Mutating an antibody Fv against a gammaproteobacterial orphan protein

The target is an orphan protein from Gammaproteobacteria: MTNENKVIYSMTWFQPEEWQKLKETVDDPTSLDDSYENWKKGAEQAIRDFREKGQTVQKISVKIDKLLAWCNTQGLKPDAKARAQYAAYLAQQKASK

The starting Fv is: VH: QVQLVQSGAEVKKPGSSVKVSCKASGGSFIFNTFSWVRQAPGQGLEWMGWILPLYGTPNYAQKFQGRVIITADESSNTAYMELNSLKSEDTAVYYCAKAKPKLLKYDGVDPRQPLDIWGQGTMVTVSS VL: DIVLTQTPLSLPVSLGDQASISCRSSQSLLHSDGENYLHWYLQKPGQSPKLLIYKASNRASGVPDRFSGSGSGTDFTLKISRVEAEDLGVYFCSQTYDIDLITFGAGTKLELK

Backbone model:
Amino acid sequence: MTNENKVIYSMTWFQPEEWQKLKETVDDPTSLDDSYENWKKGAEQAIRDFREKGQTVQKISVKIDKLLAWCNTQGLKPDAKARAQYAAYLAQQKASK
Amino acid sequence: QVQLVQSGAEVKKPGSSVKVSCKASGGSFIFNTFSWVRQAPGQGLEWMGWILPLYGTPNYAQKFQGRVIITADESSNTAYMELNSLKSEDTAVYYCAKAKPKLLKYDGVDPRQPLDIWGQGTMVTVSS
Amino acid sequence: DIVLTQTPLSLPVSLGDQASISCRSSQSLLHSDGENYLHWYLQKPGQSPKLLIYKASNRASGVPDRFSGSGSGTDFTLKISRVEAEDLGVYFCSQTYDIDLITFGAGTKLELK
């Protein structure tokens, strides 16, 4: 186990089957690309940009039904902040295994 | 407007430790970075490290690695910096300062933002 | 480490003068997103630093328009069009291009002649 003191960034990742549900349920729909394909292309570029700067980034797959359930337990609306927080939560659970 | 209020001044002996607190008022505690910056008397500013409570893992300047512990407690909206094995050259004012990371289009978080709010500073004097 | 070199280290002025402070970086601070991650702070006597300019040229909230920042890459300038008494203190440049080691310039003391 490394004792490296660097932040591991988490980026929310959606599989294509989640896309329609995401568009129907987000609190901020105008912040989304108009298609999954455009979203994926942009998201992949954002990850490459992070990695080119030497930052450690991991994709965290988010299932919309589980996100909504988690938001309910936290008293949160499913906006961009809540999604980022959920991805960080999932990443921490993965790291503790 | 977020405010940062730090714990009071401390006088310490060499070899001891100090833990400075930085209480943030306002929302969004986990979505701010909290940096610790010190200023020795008559000197410039020296960054020690930071924490983004969203991710929970601090990042330390190499000079302080092994001596500094930076933590955050979401329940109290408080960040902490503990400096161990104190030496006389650690005599300084210790500031906490925050930045608000940019939330990116793809739910990414970009922490490269300026330190926009600073605490009042905590004087730590290390003398025998 | 990204080294920031400020000039001058001391800048005596009369009130009403124009003032100019330089910050040179040991490497480019221009990020692939098109932004320069160079910021300016003012520390008045007995006070904490306060953000003046972020990302080279953007004034922070509440900062008077007599303050302006310019430059890109390795060379940056802070200008004060008409110095007022409240502007006296030490000016620091700082970079957040390398978030693993944030660094500051040594400071420029703006003081009365």
């Amino acid at each position: 186990m490394t004792n490296e003191n660097k932040v591991i960034y988490s980026m929310t990742w959606f599989q294509p089957e989640e896309w329609q549900k995401l568009k129907e349920t987000v609190d901020d729909p105008t912040s989304l690309d108009d298609s999954y394909e455009n979203w994926k292309k942009g998201a992949e570029q954002a990850i490459r940009d992070f990695r080119e700067k030497g930052q450690t980034v991991q994709k965290i797959s988010v299932k919309i039904d589980k996100l909504l359930a988690w938001c309910n337990t936290q008293g949160l609306k499913p906006d961009a902040k809540a999604r980022a927080q959920y991805a960080a939560y999932l990443a921490q659970q993965k790291a503790s295994k | 407007q977020v405010q940062l209020v730090q714990s009071g001044a401390e006088v310490k002996k060499p070899g001891s430790s100090v833990k400075v607190s930085c209480k943030a008022s306002g929302g969004s505690f986990i979505f701010n970075t909290f940096s610790w910056v010190r200023q020795a008397p008559g000197q410039g500013l020296e960054w020690m490290g930071w924490i983004l409570p969203l991710y929970g893992t601090p990042n330390y300047a190499q000079k302080f690695q092994g001596r500094v512990i930076i933590t955050a407690d979401e329940s109290s909206n408080t960040a902490y910096m503990e400096l161990n094995s104190l030496k006389s050259e650690d005599t300084a004012v210790y500031y906490c300062a925050k930045a608000k990371p940019k939330l990116l289009k793809y739910d990414g978080v970009d922490p490269r933002q300026p330190l926009d709010i600073w605490g009042q500073g905590t004087m730590v004097t290390v003398s025998s | 480490d990204i080294v920031l070199t400020q000039t001058p280290l001391s800048l005596p002025v009369s009130l009403g003068d124009q003032a100019s402070i330089s910050c040179r970086s040991s490497q480019s601070l221009l990020h692939s997103d098109g932004e320069n991650y160079l910021h300016w702070y003012l520390q008045k006597p007995g006070q904490s630093p306060k953000l003046l300019i972020y990302k080279a040229s953007n004034r922070a909230s509440g900062v008077p328009d007599r303050f302006s920042g310019s430059g890109s890459g390795t060379d940056f300038t802070l200008k004060i069009s008409r110095v007022e008494a409240e502007d006296l203190g030490v000016y620091f440049c700082s970079q957040t291009y390398d978030i693993d080691l944030i660094t500051f310039g040594a400071g420029t003391k703006l003081e009365l002649k």

The site spans the target's strand from Y9 to T12, the loop before it, and helical surfaces at W39 to K53 and A80 to Q92. CDR-H2 lies against V7, Y9, S10 and A88, while CDR-H3 reaches the strand and both helical surfaces. The light chain meets K6 and K53. Antibody residues are marked VH or VL, unmarked residues are the target's, and numbering is sequential along each chain. All structures here are models, and every effect on binding is computed from them, not measured.

1. The first step is VH G56->Q in CDR-H2, where the glycine only grazes Q92. The prediction is that it reduces binding relative to the starting design. The glutamine makes no more of Q92 than the glycine does, so the contacts do not explain the loss. Perhaps the loop prefers glycine's backbone freedom.

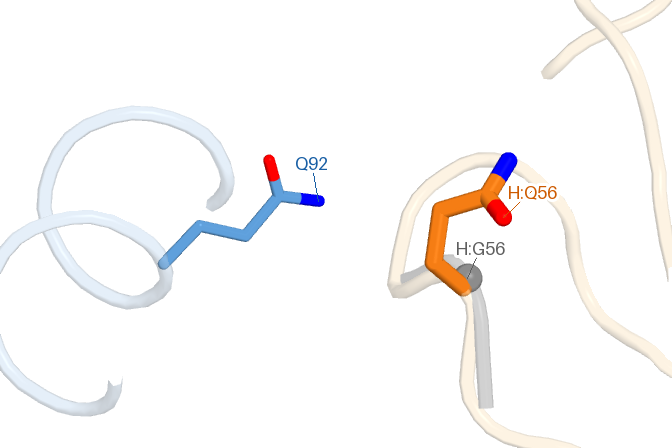
VH G56->Q beside Q92, with the old side chain in gray, the new one in orange and target residues in blue. Dashes in these pictures mark polar contacts in a single prediction; the description keeps to bonds found in a majority of the models.

2. VH Y55->R replaces a CDR-H2 tyrosine that rests against V7, Y9, S10 and A88 and hydrogen bonds to the S10 backbone. Compared with the starting design, it produces far looser predicted binding. The variant cannot be placed reliably on the target. A flexible, charged side chain is probably a poor substitute for a flat ring in this largely nonpolar niche.

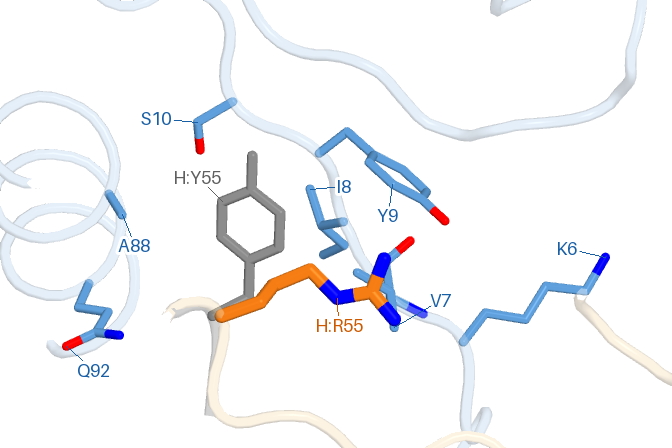
VH Y55->R laid onto the earlier design's pose, with V7, Y9, S10 and A88.

3. VL I99->L alters a CDR-L3 residue in marginal contact with Y9 and Q55. Predicted affinity, with the starting design still the reference, decreases. The leucine actually sits more closely against Q55, so lost contact is not the explanation. The beta-branched isoleucine may support the loop's shape better.

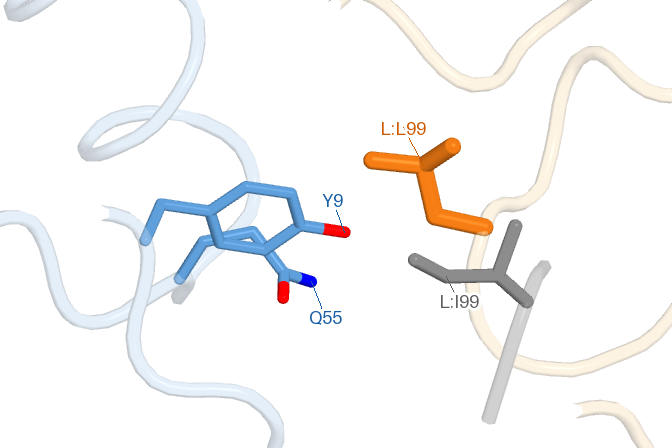
VL I99->L with the target's Y9 and Q55.

4. VH K105->P, in CDR-H3, removes a salt bridge to the target's D33. When you put it in, predicted affinity rises, and the mutation is carried forward. The proline has no persistent contact with the target, but VH Y106 now touches and hydrogen bonds to the target's D33. Elsewhere, VL D33 gains a salt bridge to K53, and VH Y60 loses contact with N5. Proline plausibly restrains the loop in a shape that serves its neighbors, outweighing the lysine's ion pair.

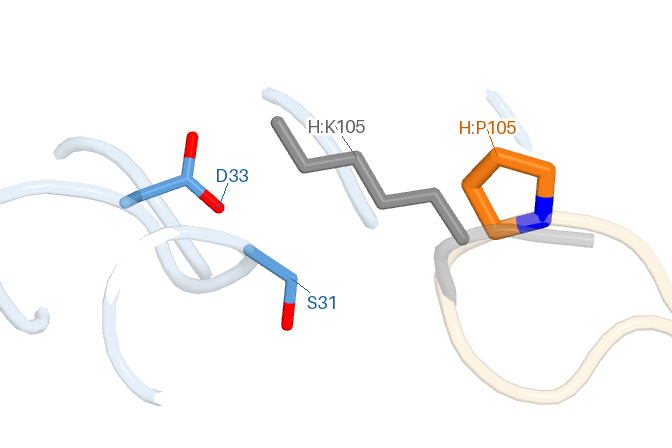
VH K105->P with the target's S31 and D33.

5. VH D107->G removes a CDR-H3 side chain that lies against T12, A80 and R83 and forms a salt bridge with R83. Against the best design so far, which now carries VH P105, the predicted outcome is a large loss. No dependable binding mode emerges. Glycine gives up both charge and packing, and this step cannot separate the two.

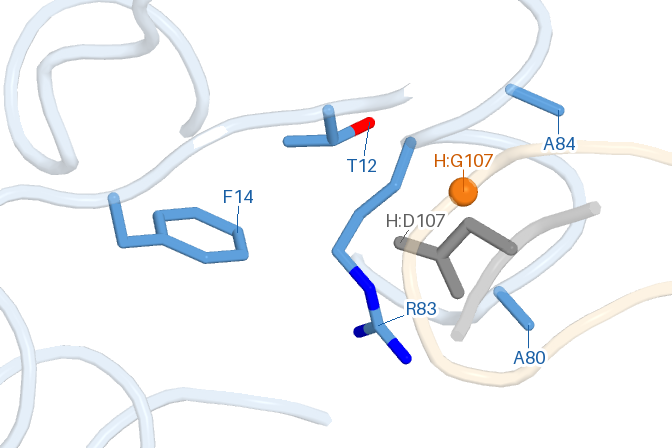
VH D107->G with T12, A80 and R83.

6. VH D107->E keeps the charge that pairs with R83 but lengthens the side chain beside T12 and A80. The prediction is that it greatly reduces binding, and the model is too uncertain to show new contacts. Negative charge alone seems insufficient. The carboxylate probably has to sit at the distance from the backbone that aspartate provides.

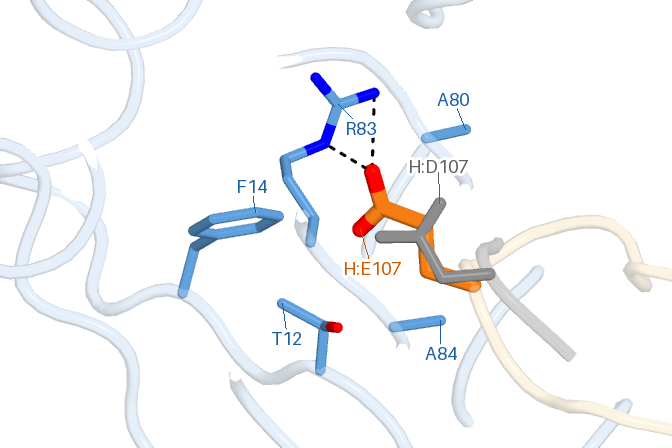
VH D107->E among T12, F14, A80, R83 and A84.

7. VH Y55->G takes away the ring that touches V7, Y9, S10 and A88. Compared with the best design so far, it produces much looser predicted binding, with no well-defined complex. The tyrosine bridges the target's strand and a helix, and removing it presumably leaves a hollow between them.

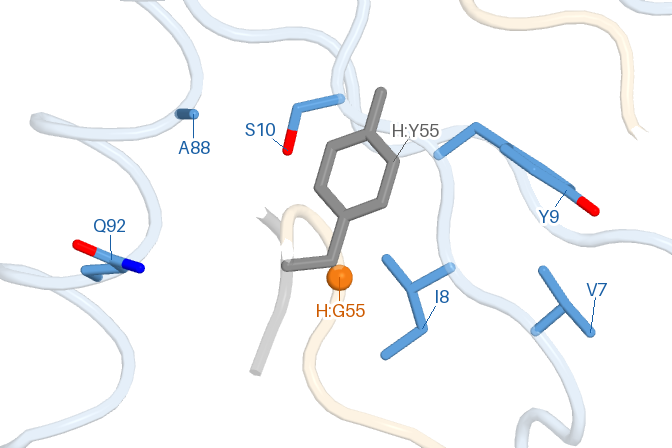
VH Y55->G with V7, Y9, S10 and A88.

8. VL D100->E extends the CDR-L3 aspartate that leans on K6 and forms a salt bridge with it. Predicted affinity decreases sharply from the best design so far. The variant's position on the target is uncertain. Since the charge is unchanged, the likely problem is geometry, either of the ion pair or of the loop itself.

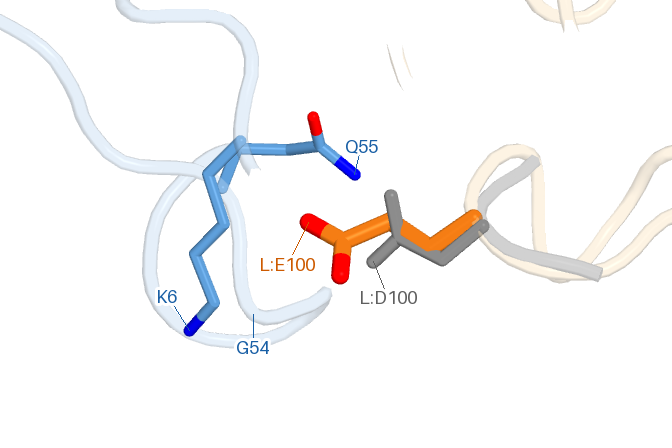
VL D100->E with K6, G54 and Q55.

9. VH D107->A leaves a methyl group where the aspartate meets T12 and A80 and pairs with R83. When you put it into the best design so far, predicted affinity falls steeply, and no trustworthy arrangement is found. Alanine is less flexible than glycine, so a floppy backbone is unlikely to be the whole explanation for step 5. The carboxylate itself appears to matter.

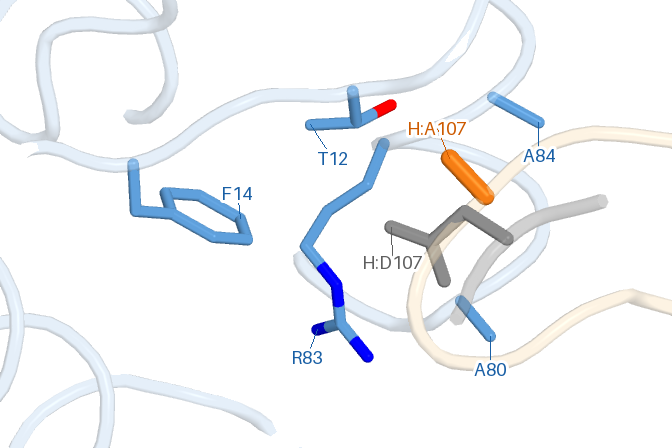
VH D107->A with T12, A80, R83 and A84.

10. VH Y55->R comes up again, now alongside VH P105, replacing the ring against V7, Y9, S10 and A88. The predicted outcome, measured against the best design so far, is a heavy loss. The complex is again poorly defined, which suggests that the change in CDR-H3 does nothing to make this niche hospitable to arginine.

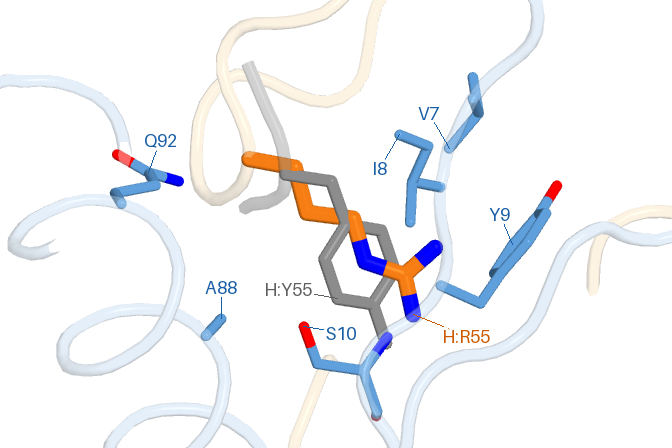
VH Y55->R overlaid on the earlier design's pose, near V7, Y9, S10, A88 and Q92.

11. VH Y55->F keeps the ring that contacts V7, Y9, S10 and A88 and drops only the hydroxyl. The prediction is that it greatly reduces binding, leaving no reliable model of the interface. An aromatic ring is apparently not enough. The hydroxyl's bond to the S10 backbone is a tempting explanation, but a tentative one, because that bond appears in the starting design and is not evident in the best design so far.

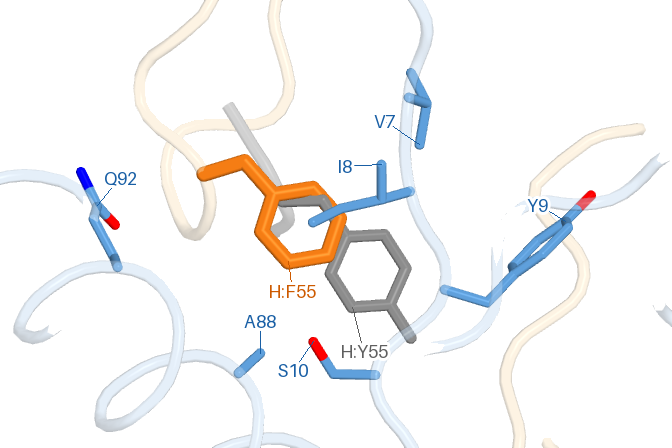
VH Y55->F with V7, I8, Y9, S10 and A88.

12. VH R112->G removes a CDR-H3 arginine that, in the best design so far, lies along K53 and hydrogen bonds to its backbone and to Q55. It also brings like charges close together. The mutation produces far looser predicted binding, and the Fv finds no clear placement. The arginine's hydrogen bonds and packing probably outweigh any repulsion from K53, though glycine may also loosen the loop.

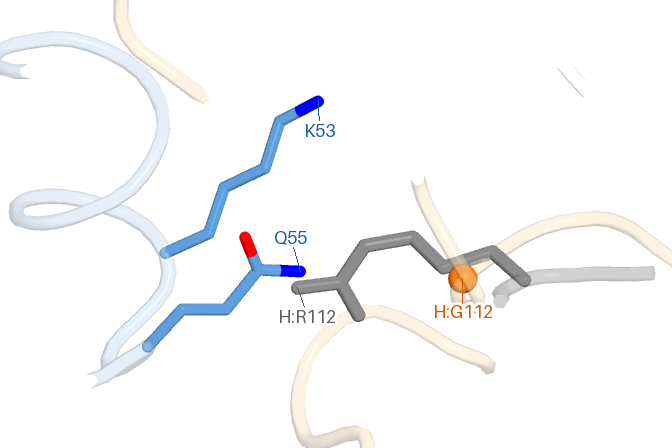
VH R112->G with K53 and Q55.

13. VH T57->Y puts a large ring at a CDR-H2 position that just brushes K6 and V7. Predicted affinity decreases greatly relative to the best design so far. No new contacts can be read with confidence. Light contact need not mean spare room, and the tyrosine may crowd the target's N-terminal loop or disturb CDR-H2.

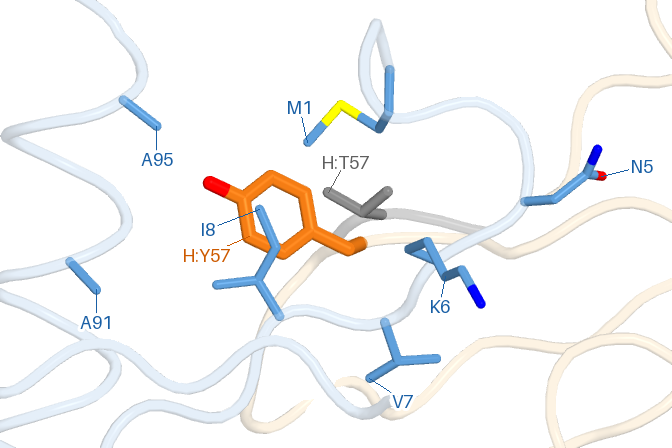
VH T57->Y with N5, K6, V7 and I8.

14. VL H31->W enlarges the CDR-L1 histidine that rests against K53. When you put it into the best design so far, predicted affinity falls a long way, and the binding mode is unresolved. VH R112 and VL D33 also gather around K53, so an indole may be too bulky for that cluster.

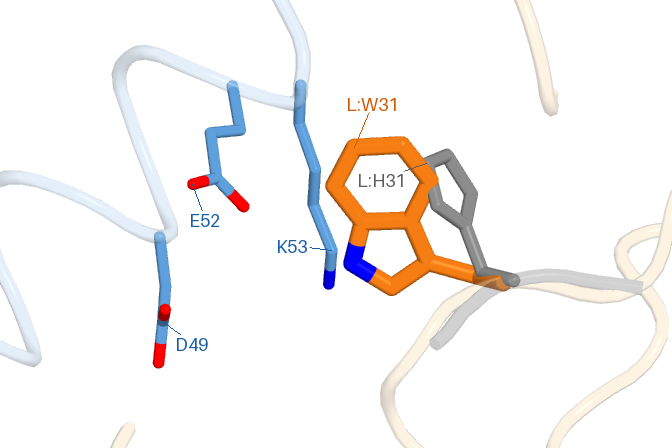
VL H31->W laid onto the earlier design's pose, with D49, E52 and K53.

15. VL D100->P replaces the aspartate that touches and ion pairs with K6. Against the best design so far, the predicted outcome is a large loss, without a dependable structure to inspect. Proline removes the charge and constrains the backbone. Taken with the glutamate result, this suggests the position depends on aspartate's particular shape, and perhaps its charge too.

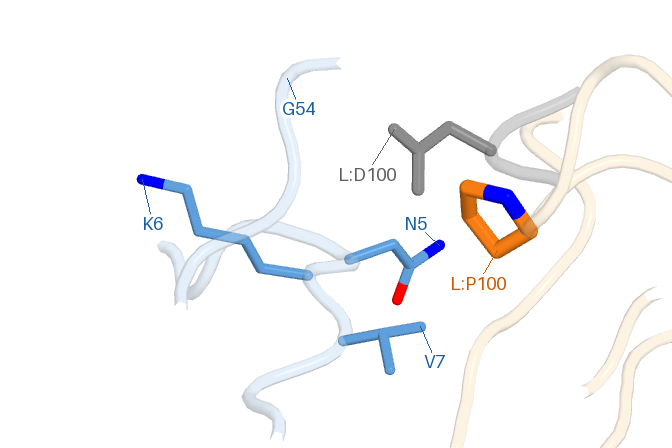
VL D100->P with N5, K6, V7 and G54.

16. VH G108->L adds a side chain where CDR-H3 only skims M11 and F50. The prediction is that it enhances binding over the best design so far, and it is kept along with VH P105. The leucine nestles against M11, F50 and V57. Next door, VH D107 gains a hydrogen bond to T12 and gives up contact with A80. The likely benefit is burial of a hydrophobic patch that glycine leaves unfilled.

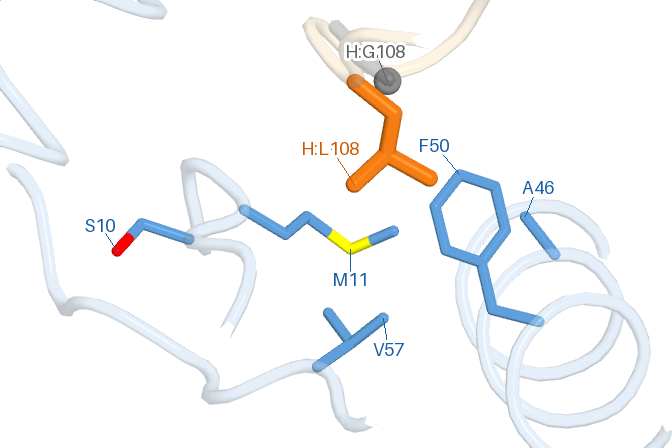
VH G108->L with M11, F50 and V57.

17. VH P101->L changes a CDR-H3 residue that has no lasting contact with the target. Compared with the best design so far, it produces tighter predicted binding and is carried forward too. The leucine does not engage the target either, but VH Y55 regains its hydrogen bond to the S10 backbone, and its own backbone bonds to Q92. The effect is presumably indirect, perhaps a change in CDR-H3 that lets the Fv seat differently.

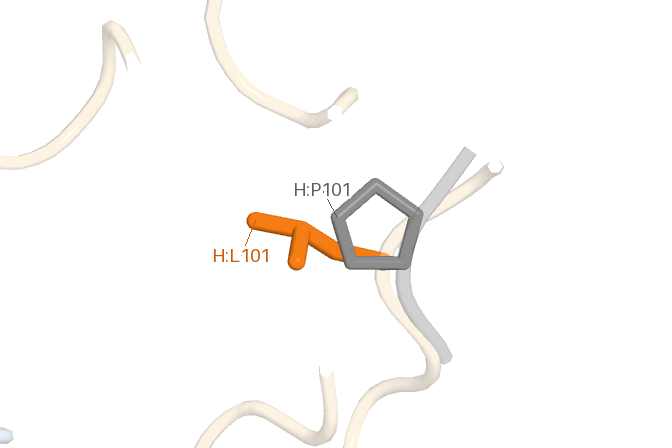
VH P101->L, with no target residue near enough to be drawn.

18. VH Y106->L replaces the CDR-H3 tyrosine that lies against W39, G42 and A43 and hydrogen bonds to the target's D33. Predicted affinity decreases greatly from the best design so far, so the tyrosine stays. The leucine contacts M11, W39, A43 and I47, and its backbone hydrogen bonds to T12. VH L108 trades V57 for Y9, and VL D100 loses its packing against K6. The new contacts seem not to compensate for losing the ring and its hydrogen bond, or for the shifts elsewhere.

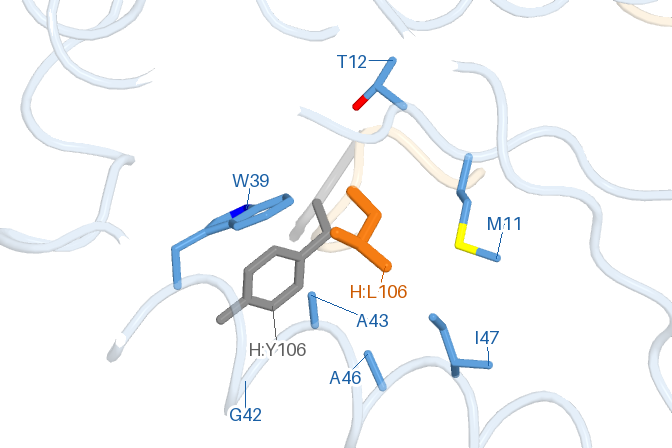
VH Y106->L with M11, T12, W39, G42, A43 and I47.

The best design overall carries VH P101->L + VH K105->P + VH G108->L. It is predicted to bind far better than the start, and its interface is modelled with confidence.

Its sequence is: VH: QVQLVQSGAEVKKPGSSVKVSCKASGGSFIFNTFSWVRQAPGQGLEWMGWILPLYGTPNYAQKFQGRVIITADESSNTAYMELNSLKSEDTAVYYCAKAKLKLLPYDLVDPRQPLDIWGQGTMVTVSS VL: DIVLTQTPLSLPVSLGDQASISCRSSQSLLHSDGENYLHWYLQKPGQSPKLLIYKASNRASGVPDRFSGSGSGTDFTLKISRVEAEDLGVYFCSQTYDIDLITFGAGTKLELK

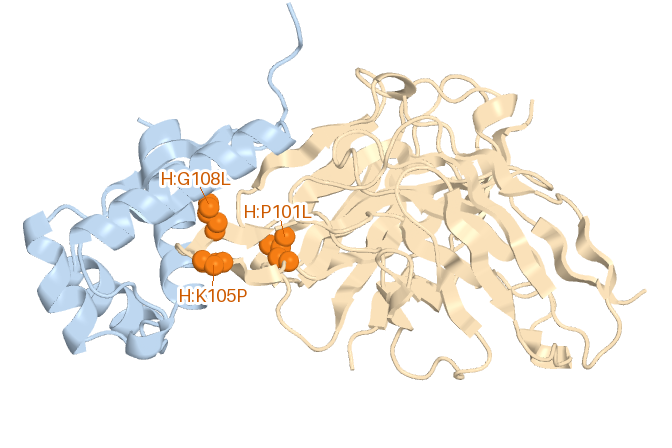
The whole final complex, with the target in pale blue, the Fv in pale orange and side chains that differ from the start as orange spheres.

The predictions favor a binder that holds the target's strand and neighboring helices with closely fitted side chains. They favor tyrosine at VH 55, hydroxyl included, between V7, Y9, S10 and A88, and tyrosine at VH 106, reaching from W39 to the target's D33. The target's basic residues are best met by short acids, with aspartate at VH 107 against R83 and at VL 100 against K6, although the latter shows packing without a salt bridge in the final model. Around K53, the favored arrangement keeps VH R112 and VL H31, with VL D33 supplying the opposite charge.

The predicted gains all lie in CDR-H3: a hydrophobic leucine at VH 108 to cover M11, F50 and V57, and proline at VH 105 and leucine at VH 101, which probably act through loop shape. The predictions argue against stripping the anchoring side chains, adding bulk at VH 56, VH 57 or VL 31, and assuming that a conservative swap is harmless. Aspartate to glutamate, tyrosine to phenylalanine and isoleucine to leucine each cost predicted affinity where they are tried.